Substitutions in a nanobody against a Bacteroidota histidine kinase

Target, a histidine kinase from Bacteroidota (possibly a single domain): METKVQFKFFIIDDNFFCANLHKQYLTNMNYNDITLFANSRDCIDNLDQNPDIIFLDHNMEDIVGLEVLKKIKSYNPNIYVIMVLRQESIKTVVDALKFGAFDYLIKGNDVNEKMTMIITKIITIREQLKKNMFGFN

Starting nanobody, numbered sequentially rather than by an antibody scheme: QVQLVESGGGLVQPRGSLRLSCAASGFTSSISWMSWYRQAPGKEREMVSTINISSGKANYSDSVKGRFTISRDNAKNTVYLHMNSLKPEDTAVYYCNAVTTKGDPWGQGTQVTVSS

Folding the sequences together gives this model.
């Protein structure tokens, strides 16, 4: 499979156990371009690295995750932001989707399976866009 | 670049205590987390504890919660692992790791042996 889609990932989480676990899931899927950020400011300061996909922890101490989401989407609306939540809250999920999050996942559940599903959705979107570009008369 | 040097390992009796140190040098402003890992003979290296350098927030594996404490001294660019209530299963080589913007260097390791 020489044409596997490559992505640049950011993972933002103040807890390294969580950030590293999520990185390990991506590495197990053969993604190797992964940068971890321990705080929101360092992530924002490095958006010029042009990440494709960001896993953003909502429960950070320095900046509320929804404010970080808004800053990311203002910088580049094409970045796929996935909100990482401690517990499902209807209000938080609605706000995240309203402000442009692509999807969300809940810590401690079936994170590996959910990340796989989300990345598959993104791959499907990218392949459809590619087919429309090259298959158009 | 960041270099890490561990110290403080040794032989200790069960229920004893030990303090490990990890001194960082070089481009230390790039460090986001510092962590302790350990590797017992014939086992995989496992994360023991981690500390967020900017916030001081500490996290622990379940096997060491309540017995080990990680702390930092940012003025000295040093992280400590205070190990209490040591058990024979804590016997391992302990490694320091830093997560930085320019790579994730490892120290050389320090042996901790808890007699049985």
């Amino acid at each position: 499979m020489e044409t596997k889609v490559q992505f640049k990932f950011f993972i933002i989480d103040d807890n390294f156990f969580c950030a590293n676990l999520h990185k390990q899931y991506l590495t197990n899927m053969n993604y190797n371009d992964i940068t971890l950020f321990a705080n929101s400011r360092d992530c924002i300061d490095n958006l010029d690295q042009n990440p494709d996909i960001i896993f953003l922890d909502h429960n950070m101490e320095d900046i509320v995750g929804l404010e970080v989401l808004k800053k990311i989407k203002s910088y580049n609306p094409n970045i796929y932001v996935i909100m990482v939540l401690r517990q499902e809250s209807i209000k938080t999920v609605v706000d995240a989707l309203k402000f442009g999050a692509f999807d969300y996942l809940i810590k401690g559940n079936d994170v590996n399976e959910k990340m796989t599903m989300i990345i598959t959705k993104i791959i499907t979107i990218r392949e459809q866009l590619k087919k429309n570009m090259f298959g158009f008369n | 670049q960041v270099q890490l040097v561990e110290s403080g390992g040794g032989l200790v009796q069960p229920r004893g205590s030990l303090r490990l140190s990890c001194a960082a040098s070089g481009f230390t402003s790039s460090i986001s987390w510092m962590s302790w890992y350990r590797q017992a003979p014939g086992k995989e290296r496992e994360m023991v504890s981690t500390i967020n350098i900017s916030s001081g927030k500490a996290n622990y594996s379940d096997s060491v919660k309540g017995r080990f404490t990680i702390s930092r001294d940012n003025a000295k660019n040093t992280v400590y692992l205070h190990m209490n209530s040591l058990k024979p299963e804590d016997t391992a080589v302990y490694y320091c790791n830093a997560v930085t913007t320019k790579g994730d260097p490892w120290g050389q390791g320090t042996q901790v042996t808890v007699s049985s």

Every structure and outcome here reflects a prediction model's view of the interface, and none was measured in a lab.

The first trial changed Ser32 to Tyr in the nanobody's CDR1, where the serine only grazed the target's Ala38 and Asp42. The modelled interface improved, and Tyr32 was carried forward. The tyrosine rested against Ala38, so the larger side chain probably covered surface that serine could hardly reach.

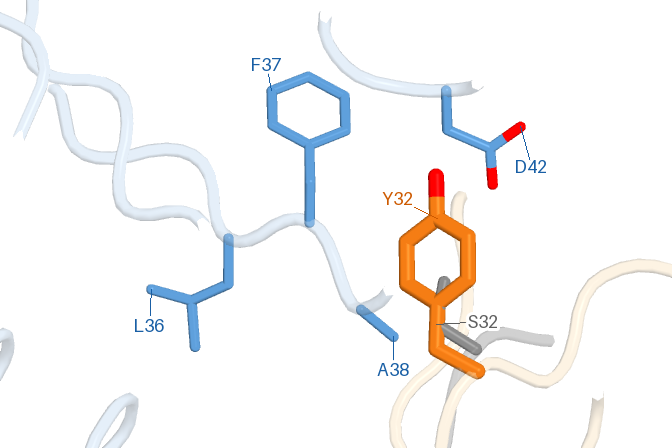
Ser32 to Tyr near the target's Leu36, Phe37, Ala38 and Asp42, with the old side chain gray, the new one orange and the target's residues blue. Dashes in these pictures mark polar contacts in a single prediction; the description keeps to bonds found in a majority of the models.

Next came Thr50 to Ser in CDR2, at a residue lying against the target's Phe16 and Phe17. This was inferior by the score to the best design so far. Serine still reached both rings, but the nanobody's Trp33 lost contact with the target's Phe37. Threonine's extra methyl group may help keep this hydrophobic cluster snug.

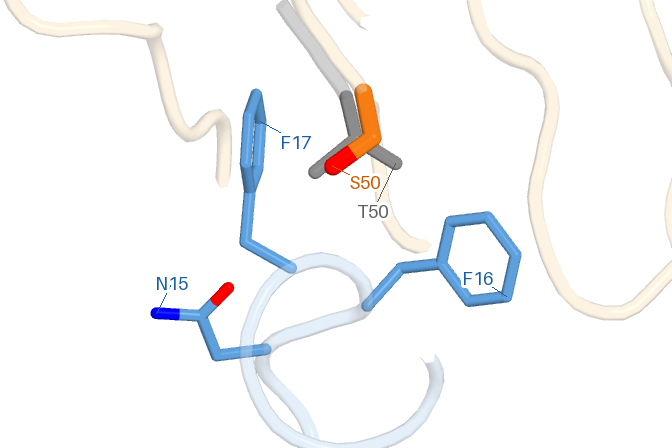
Thr50 to Ser beside the target's Asn15, Phe16 and Phe17.

Ser35 to Gly altered a CDR1 residue that just brushed the target's Phe16. The substitution was predicted to destabilize the complex severely. The nanobody could no longer be placed with confidence, which so faint a contact does not explain. Perhaps the serine supports the nanobody's own structure, which glycine could loosen.

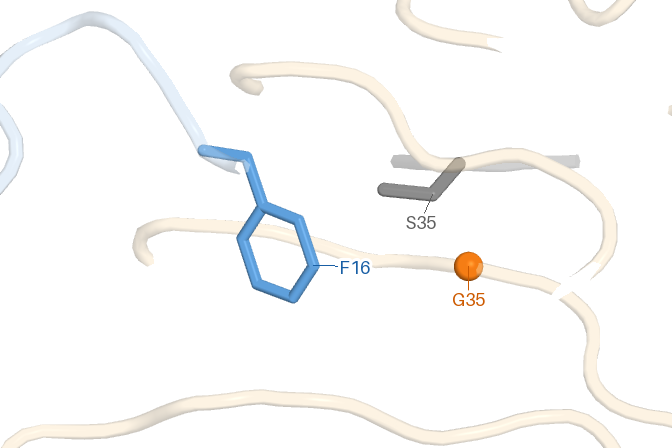
Ser35 to Gly near the target's Phe16.

Tyr32 to Leu replaced the ring that sat against the target's Ala38. The score was essentially unchanged, and tyrosine stayed. Leucine made only glancing contact with the target's Leu36, Ala38 and Asp42, which suggests that nonpolar bulk could serve here without an aromatic ring.

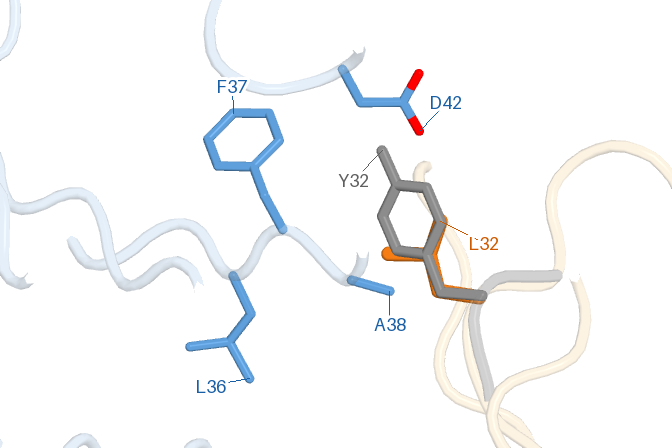
Tyr32 to Leu beside the target's Leu36, Phe37, Ala38 and Asp42.

In CDR2, Asn59 to Val changed a side chain that leaned on the target's Asn15 and Phe17. The modelled interface deteriorated sharply, leaving no reliable binding arrangement to inspect. Valine branches close to the backbone and cannot hydrogen bond through its side chain, so it may be a poor neighbor for the amide of Asn15.

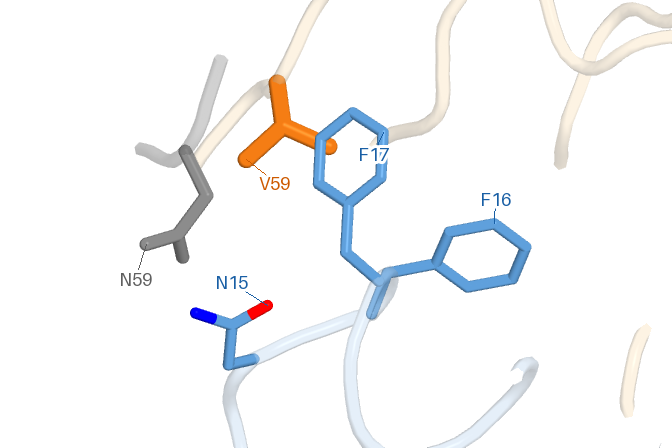
Asn59 to Val near the target's Asn15, Phe16 and Phe17.

Another CDR2 trial made the substitution Asn52 to Ser. The asparagine hydrogen bonded to the target's backbone at both Asp14 and Ala38. The variant was far inferior by the score, and its position on the target became uncertain. Serine is polar too, but its short hydroxyl probably could not span two loops as the amide did.

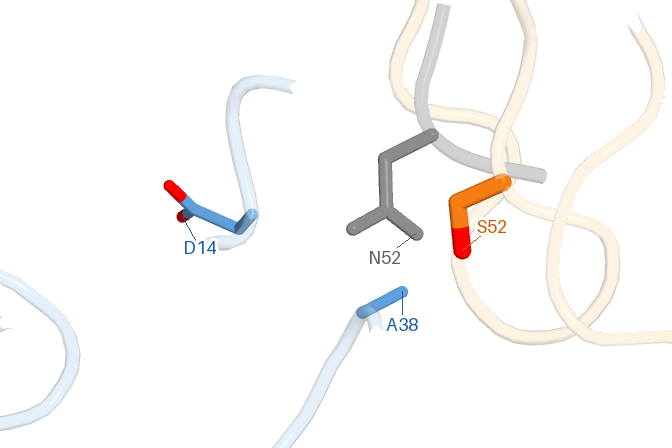
Asn52 to Ser near the target's Asp14 and Ala38.

Asn52 to Ile put a hydrocarbon in place of the same two backbone hydrogen bonds. A large destabilization of the complex was predicted, again without a trustworthy docking. Isoleucine is close to asparagine in size, but it would presumably leave those backbone groups covered and without a partner.

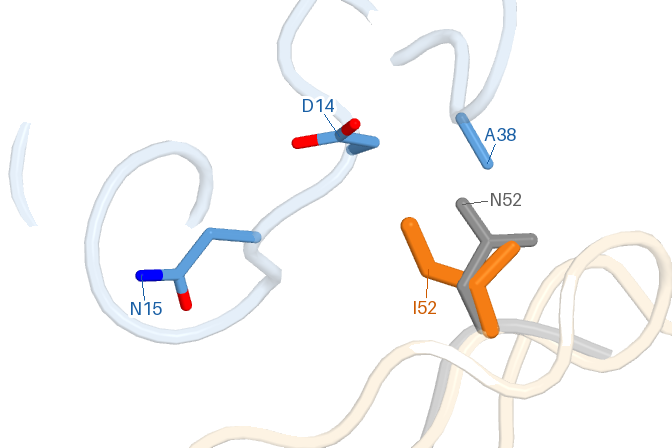
Asn52 to Ile, overlaid on the earlier design's pose, with the target's Asp14, Asn15 and Ala38.

Trp33 to Thr followed in CDR1. The tryptophan hydrogen bonded to the backbone of the target's Asp14 and nestled against that residue, Phe16, Ala19, Leu36, Phe37 and Ala38. The modelled interface deteriorated greatly, and no convincing placement emerged. A small threonine could hardly fill the space of an indole that touched so much of the site.

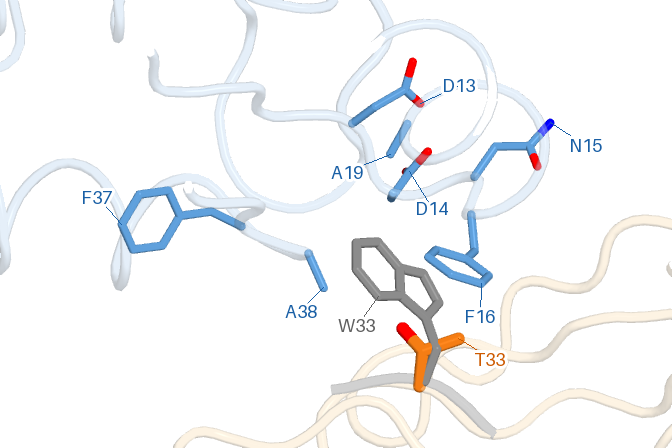
Trp33 to Thr, overlaid on the earlier design's pose, with target residues including Asp14, Phe16, Ala19, Phe37 and Ala38.

Lys57 to Ser changed a CDR2 residue that lay against the target's Asp14 and formed a salt bridge with it. The substitution was predicted to stabilize the complex, so Ser57 joined Tyr32 in the best design so far. Serine scarcely reached Asp14, while the nanobody's Tyr32 gained a hydrogen bond to the target's Asp42. Salt bridges can be worth little once the costs of shedding water and immobilizing a lysine are paid, and the shorter residue may have let the nanobody settle differently.

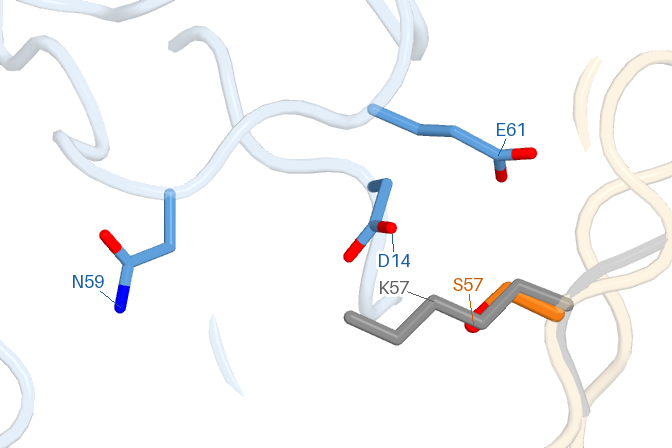
Lys57 to Ser near the target's Asp14, Asn59 and Glu61.

The next trial was Asn59 to Leu. By now the asparagine hydrogen bonded to the target's Asn15, besides touching it and Phe17. By the score, leucine was far inferior, and it gave no dependable model of the complex. Leucine resembles asparagine in shape and lacks valine's early branch, so missing polarity looked like the problem the two shared.

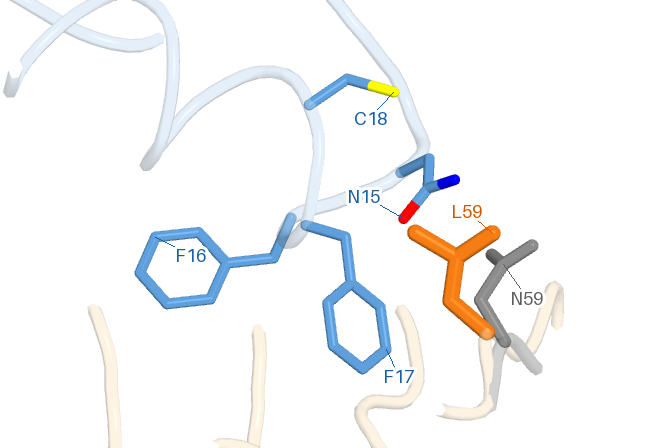
Asn59 to Leu, overlaid on the earlier design's pose, with the target's Asn15, Phe16, Phe17 and Cys18.

Tyr32 to Asn exchanged the ring that touched the target's Ala38 and hydrogen bonded to Asp42. The modelled interface deteriorated badly. Asparagine kept the Ala38 contact but not the hydrogen bond. That loss is unlikely to be the whole story, since leucine had matched tyrosine before the bond appeared. The position seems to prefer a large, mostly nonpolar side chain, although the contacts do not explain the size of the drop.

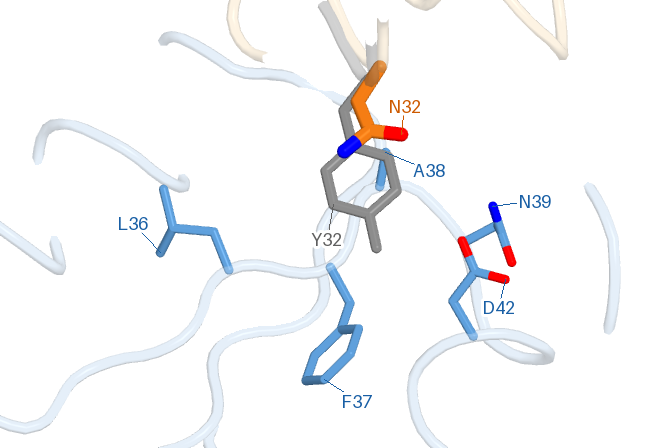
Tyr32 to Asn beside the target's Leu36, Phe37, Ala38, Asn39 and Asp42.

Asn52 to Gly removed the side chain that linked the backbones of the target's Asp14 and Ala38. This was predicted to destabilize the complex heavily, and the binding geometry was left unresolved. Glycine leaves ample room, so crowding alone seems unable to account for the results at this position. The missing amide fits serine, isoleucine and glycine alike.

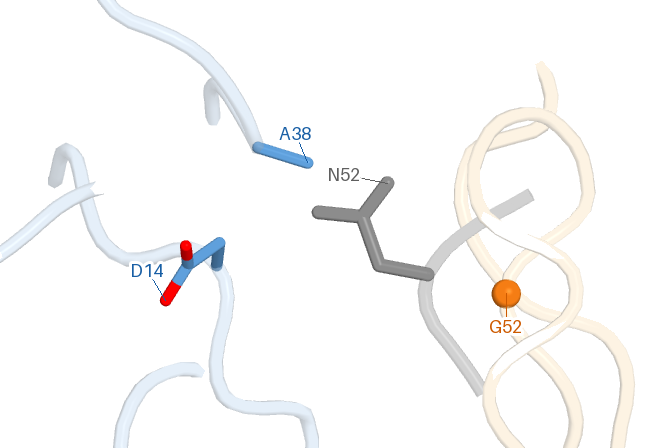
Asn52 to Gly near the target's Asp14 and Ala38.

With Asn59 to His, an imidazole replaced the amide that hydrogen bonded to the target's Asn15 and touched Phe17. The result was inferior by the score, though less drastically than valine or leucine. Histidine contacted both residues but made no hydrogen bond to Asn15. Nearby, the nanobody's Ser57 gained a hydrogen bond to the target's Asp14, while Asn52 lost its bond to that residue's backbone. The polar ring was apparently tolerated, but its bulk may have shifted CDR2.

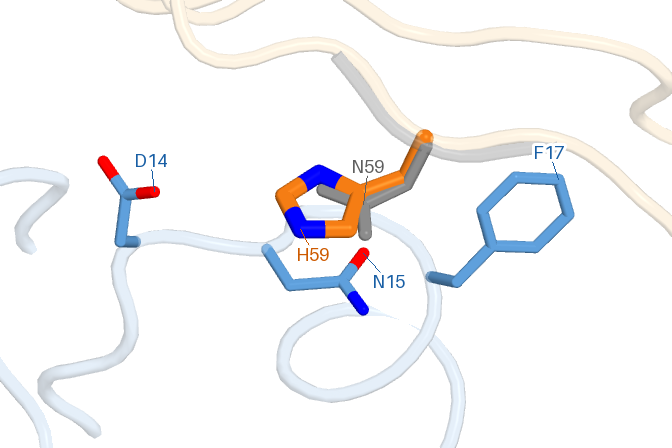
Asn59 to His beside the target's Asp14, Asn15 and Phe17.

Trp33 to Phe swapped one aromatic for another at the residue that bonded to the target's Asp14 backbone and reached Phe16, Ala19 and Leu36 through Ala38. A steep deterioration of the modelled interface followed, with no credible pose. Phenylalanine is smaller and lacks the indole NH, so size, hydrogen bonding or both could be responsible.

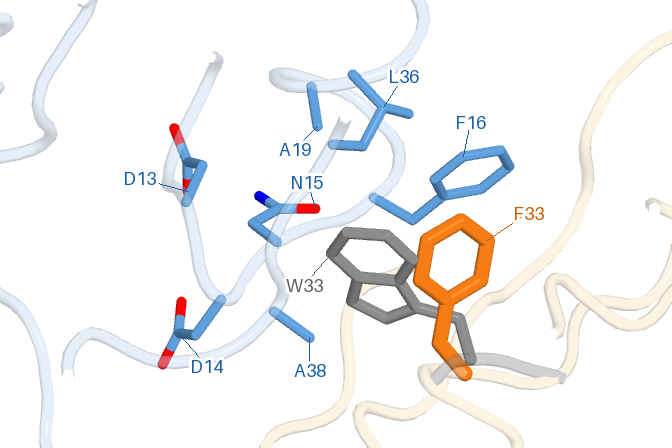
Trp33 to Phe, overlaid on the earlier design's pose, with target residues including Asp14, Phe16, Ala19, Leu36 and Ala38.

Asn52 to Ile was then tried with Ser57 present, the asparagine still bonding to the target's backbone at Asp14 and Ala38. It was once more far inferior by the score and could not be docked reliably. Shortening the nearby residue evidently did not make up for the missing amide.

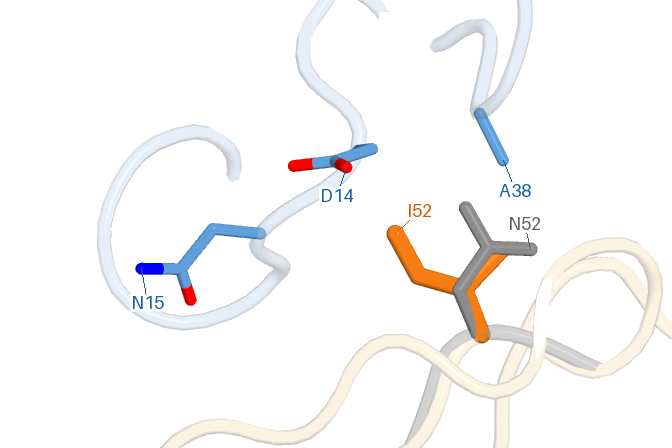
Asn52 to Ile in the Ser57 design, overlaid on the earlier pose, with the target's Asp14, Asn15 and Ala38.

In CDR3, Val99 to Tyr enlarged a residue whose only contact was the target's Phe16. The modelled interface improved, and Tyr99 was kept alongside Tyr32 and Ser57. The new tyrosine retained Phe16, reached Leu36 and hydrogen bonded to the Leu36 backbone. The nanobody's Tyr32 also gained contact with Leu36, though it lost its hydrogen bond to Asp42, and framework residue Met47 met the target's Asn20. A long ring with a polar tip probably suits this spot because it can cover hydrophobic side chains and still bond to the target's strand.

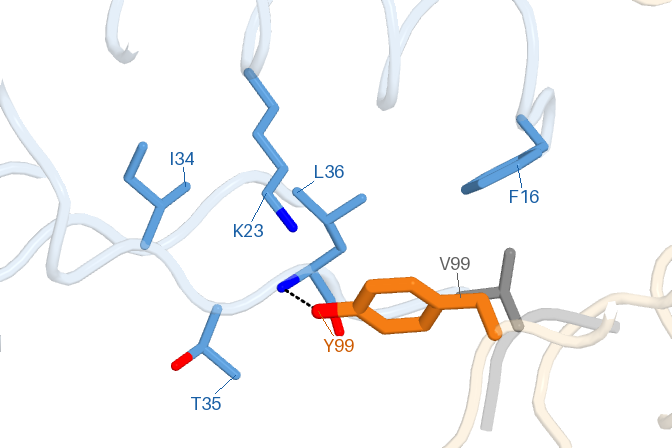
Val99 to Tyr among the target's Phe16, Lys23, Ile34, Thr35 and Leu36.

Asn59 to Ser shortened the residue that hydrogen bonded to the target's Asn15 and rested on both it and Phe17. The substitution was predicted to destabilize the complex. Serine preserved the hydrogen bond and the Phe17 contact but no longer fitted closely against Asn15. Histidine had kept the close fit and lost the bond, so asparagine's advantage is plausibly that it supplies both.

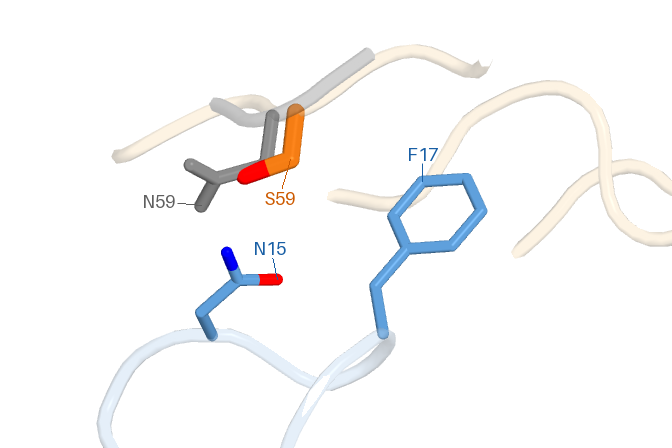
Asn59 to Ser beside the target's Asn15 and Phe17.

Tyr99 to Gln replaced the ring that contacted the target's Phe16 and Leu36 and bonded to the Leu36 backbone. Glutamine was inferior by the score to the best design so far. Like the original valine, it touched only Phe16, and the nanobody's Tyr32 lost its contacts with the target's Leu36, Phe37 and Asp42. A flexible polar chain apparently could not stand in for a rigid ring that may also steady CDR1.

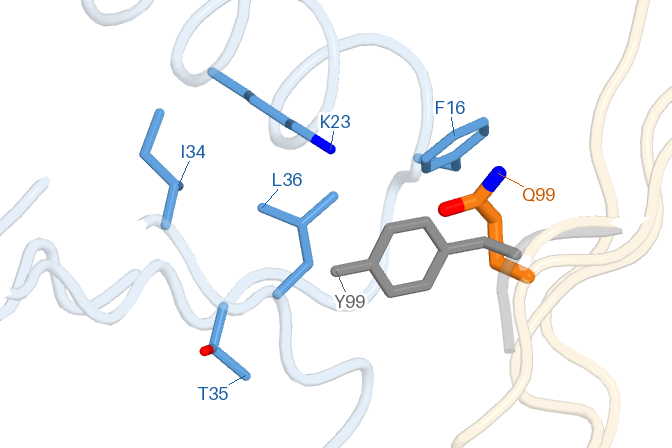
Tyr99 to Gln among the target's Phe16, Lys23, Ile34, Thr35 and Leu36.

The best design overall combined Ser32 to Tyr, Lys57 to Ser and Val99 to Tyr. It was far superior to the start by the score, and its interface was predicted with confidence.

Final nanobody: QVQLVESGGGLVQPRGSLRLSCAASGFTSSIYWMSWYRQAPGKEREMVSTINISSGSANYSDSVKGRFTISRDNAKNTVYLHMNSLKPEDTAVYYCNAYTTKGDPWGQGTQVTVSS

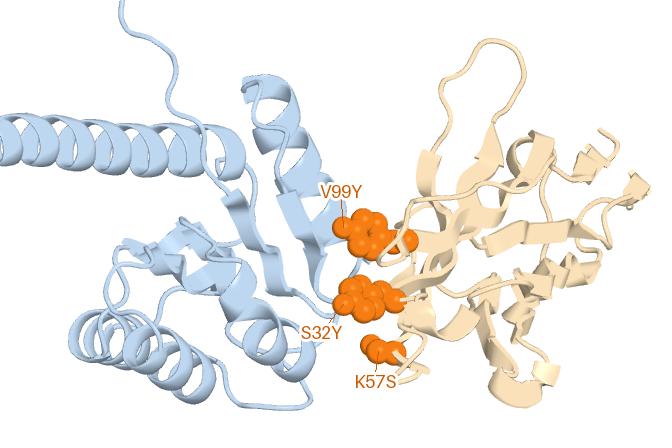
The whole final complex, with the target pale blue, the nanobody pale orange and the side chains that differ from the start as orange spheres.

For this target, the predictions favor covering the hydrophobic surface of Phe16, Phe17 and Leu36 through Ala38 while hydrogen bonding to the backbone beside it. On the nanobody, they favor tryptophan at 33, bonded to the target's Asp14 backbone, and asparagine at 52, which in the final model retained only its bond to the Ala38 backbone. They also favor asparagine at 59 against the target's Asn15 and Phe17, tyrosine at 99 reaching Leu36, and a bulky residue such as tyrosine or leucine at 32. Threonine is preferred to serine at 50, near framework residues Met47 and Ser61, which also touch the target's Phe17 but were never varied. At 57, serine is preferred to lysine despite the lost salt bridge.

The predictions argue most strongly against shrinking the nanobody's Trp33, replacing Asn52, or introducing hydrophobic residues at 59, asparagine at 32 or glycine at 35.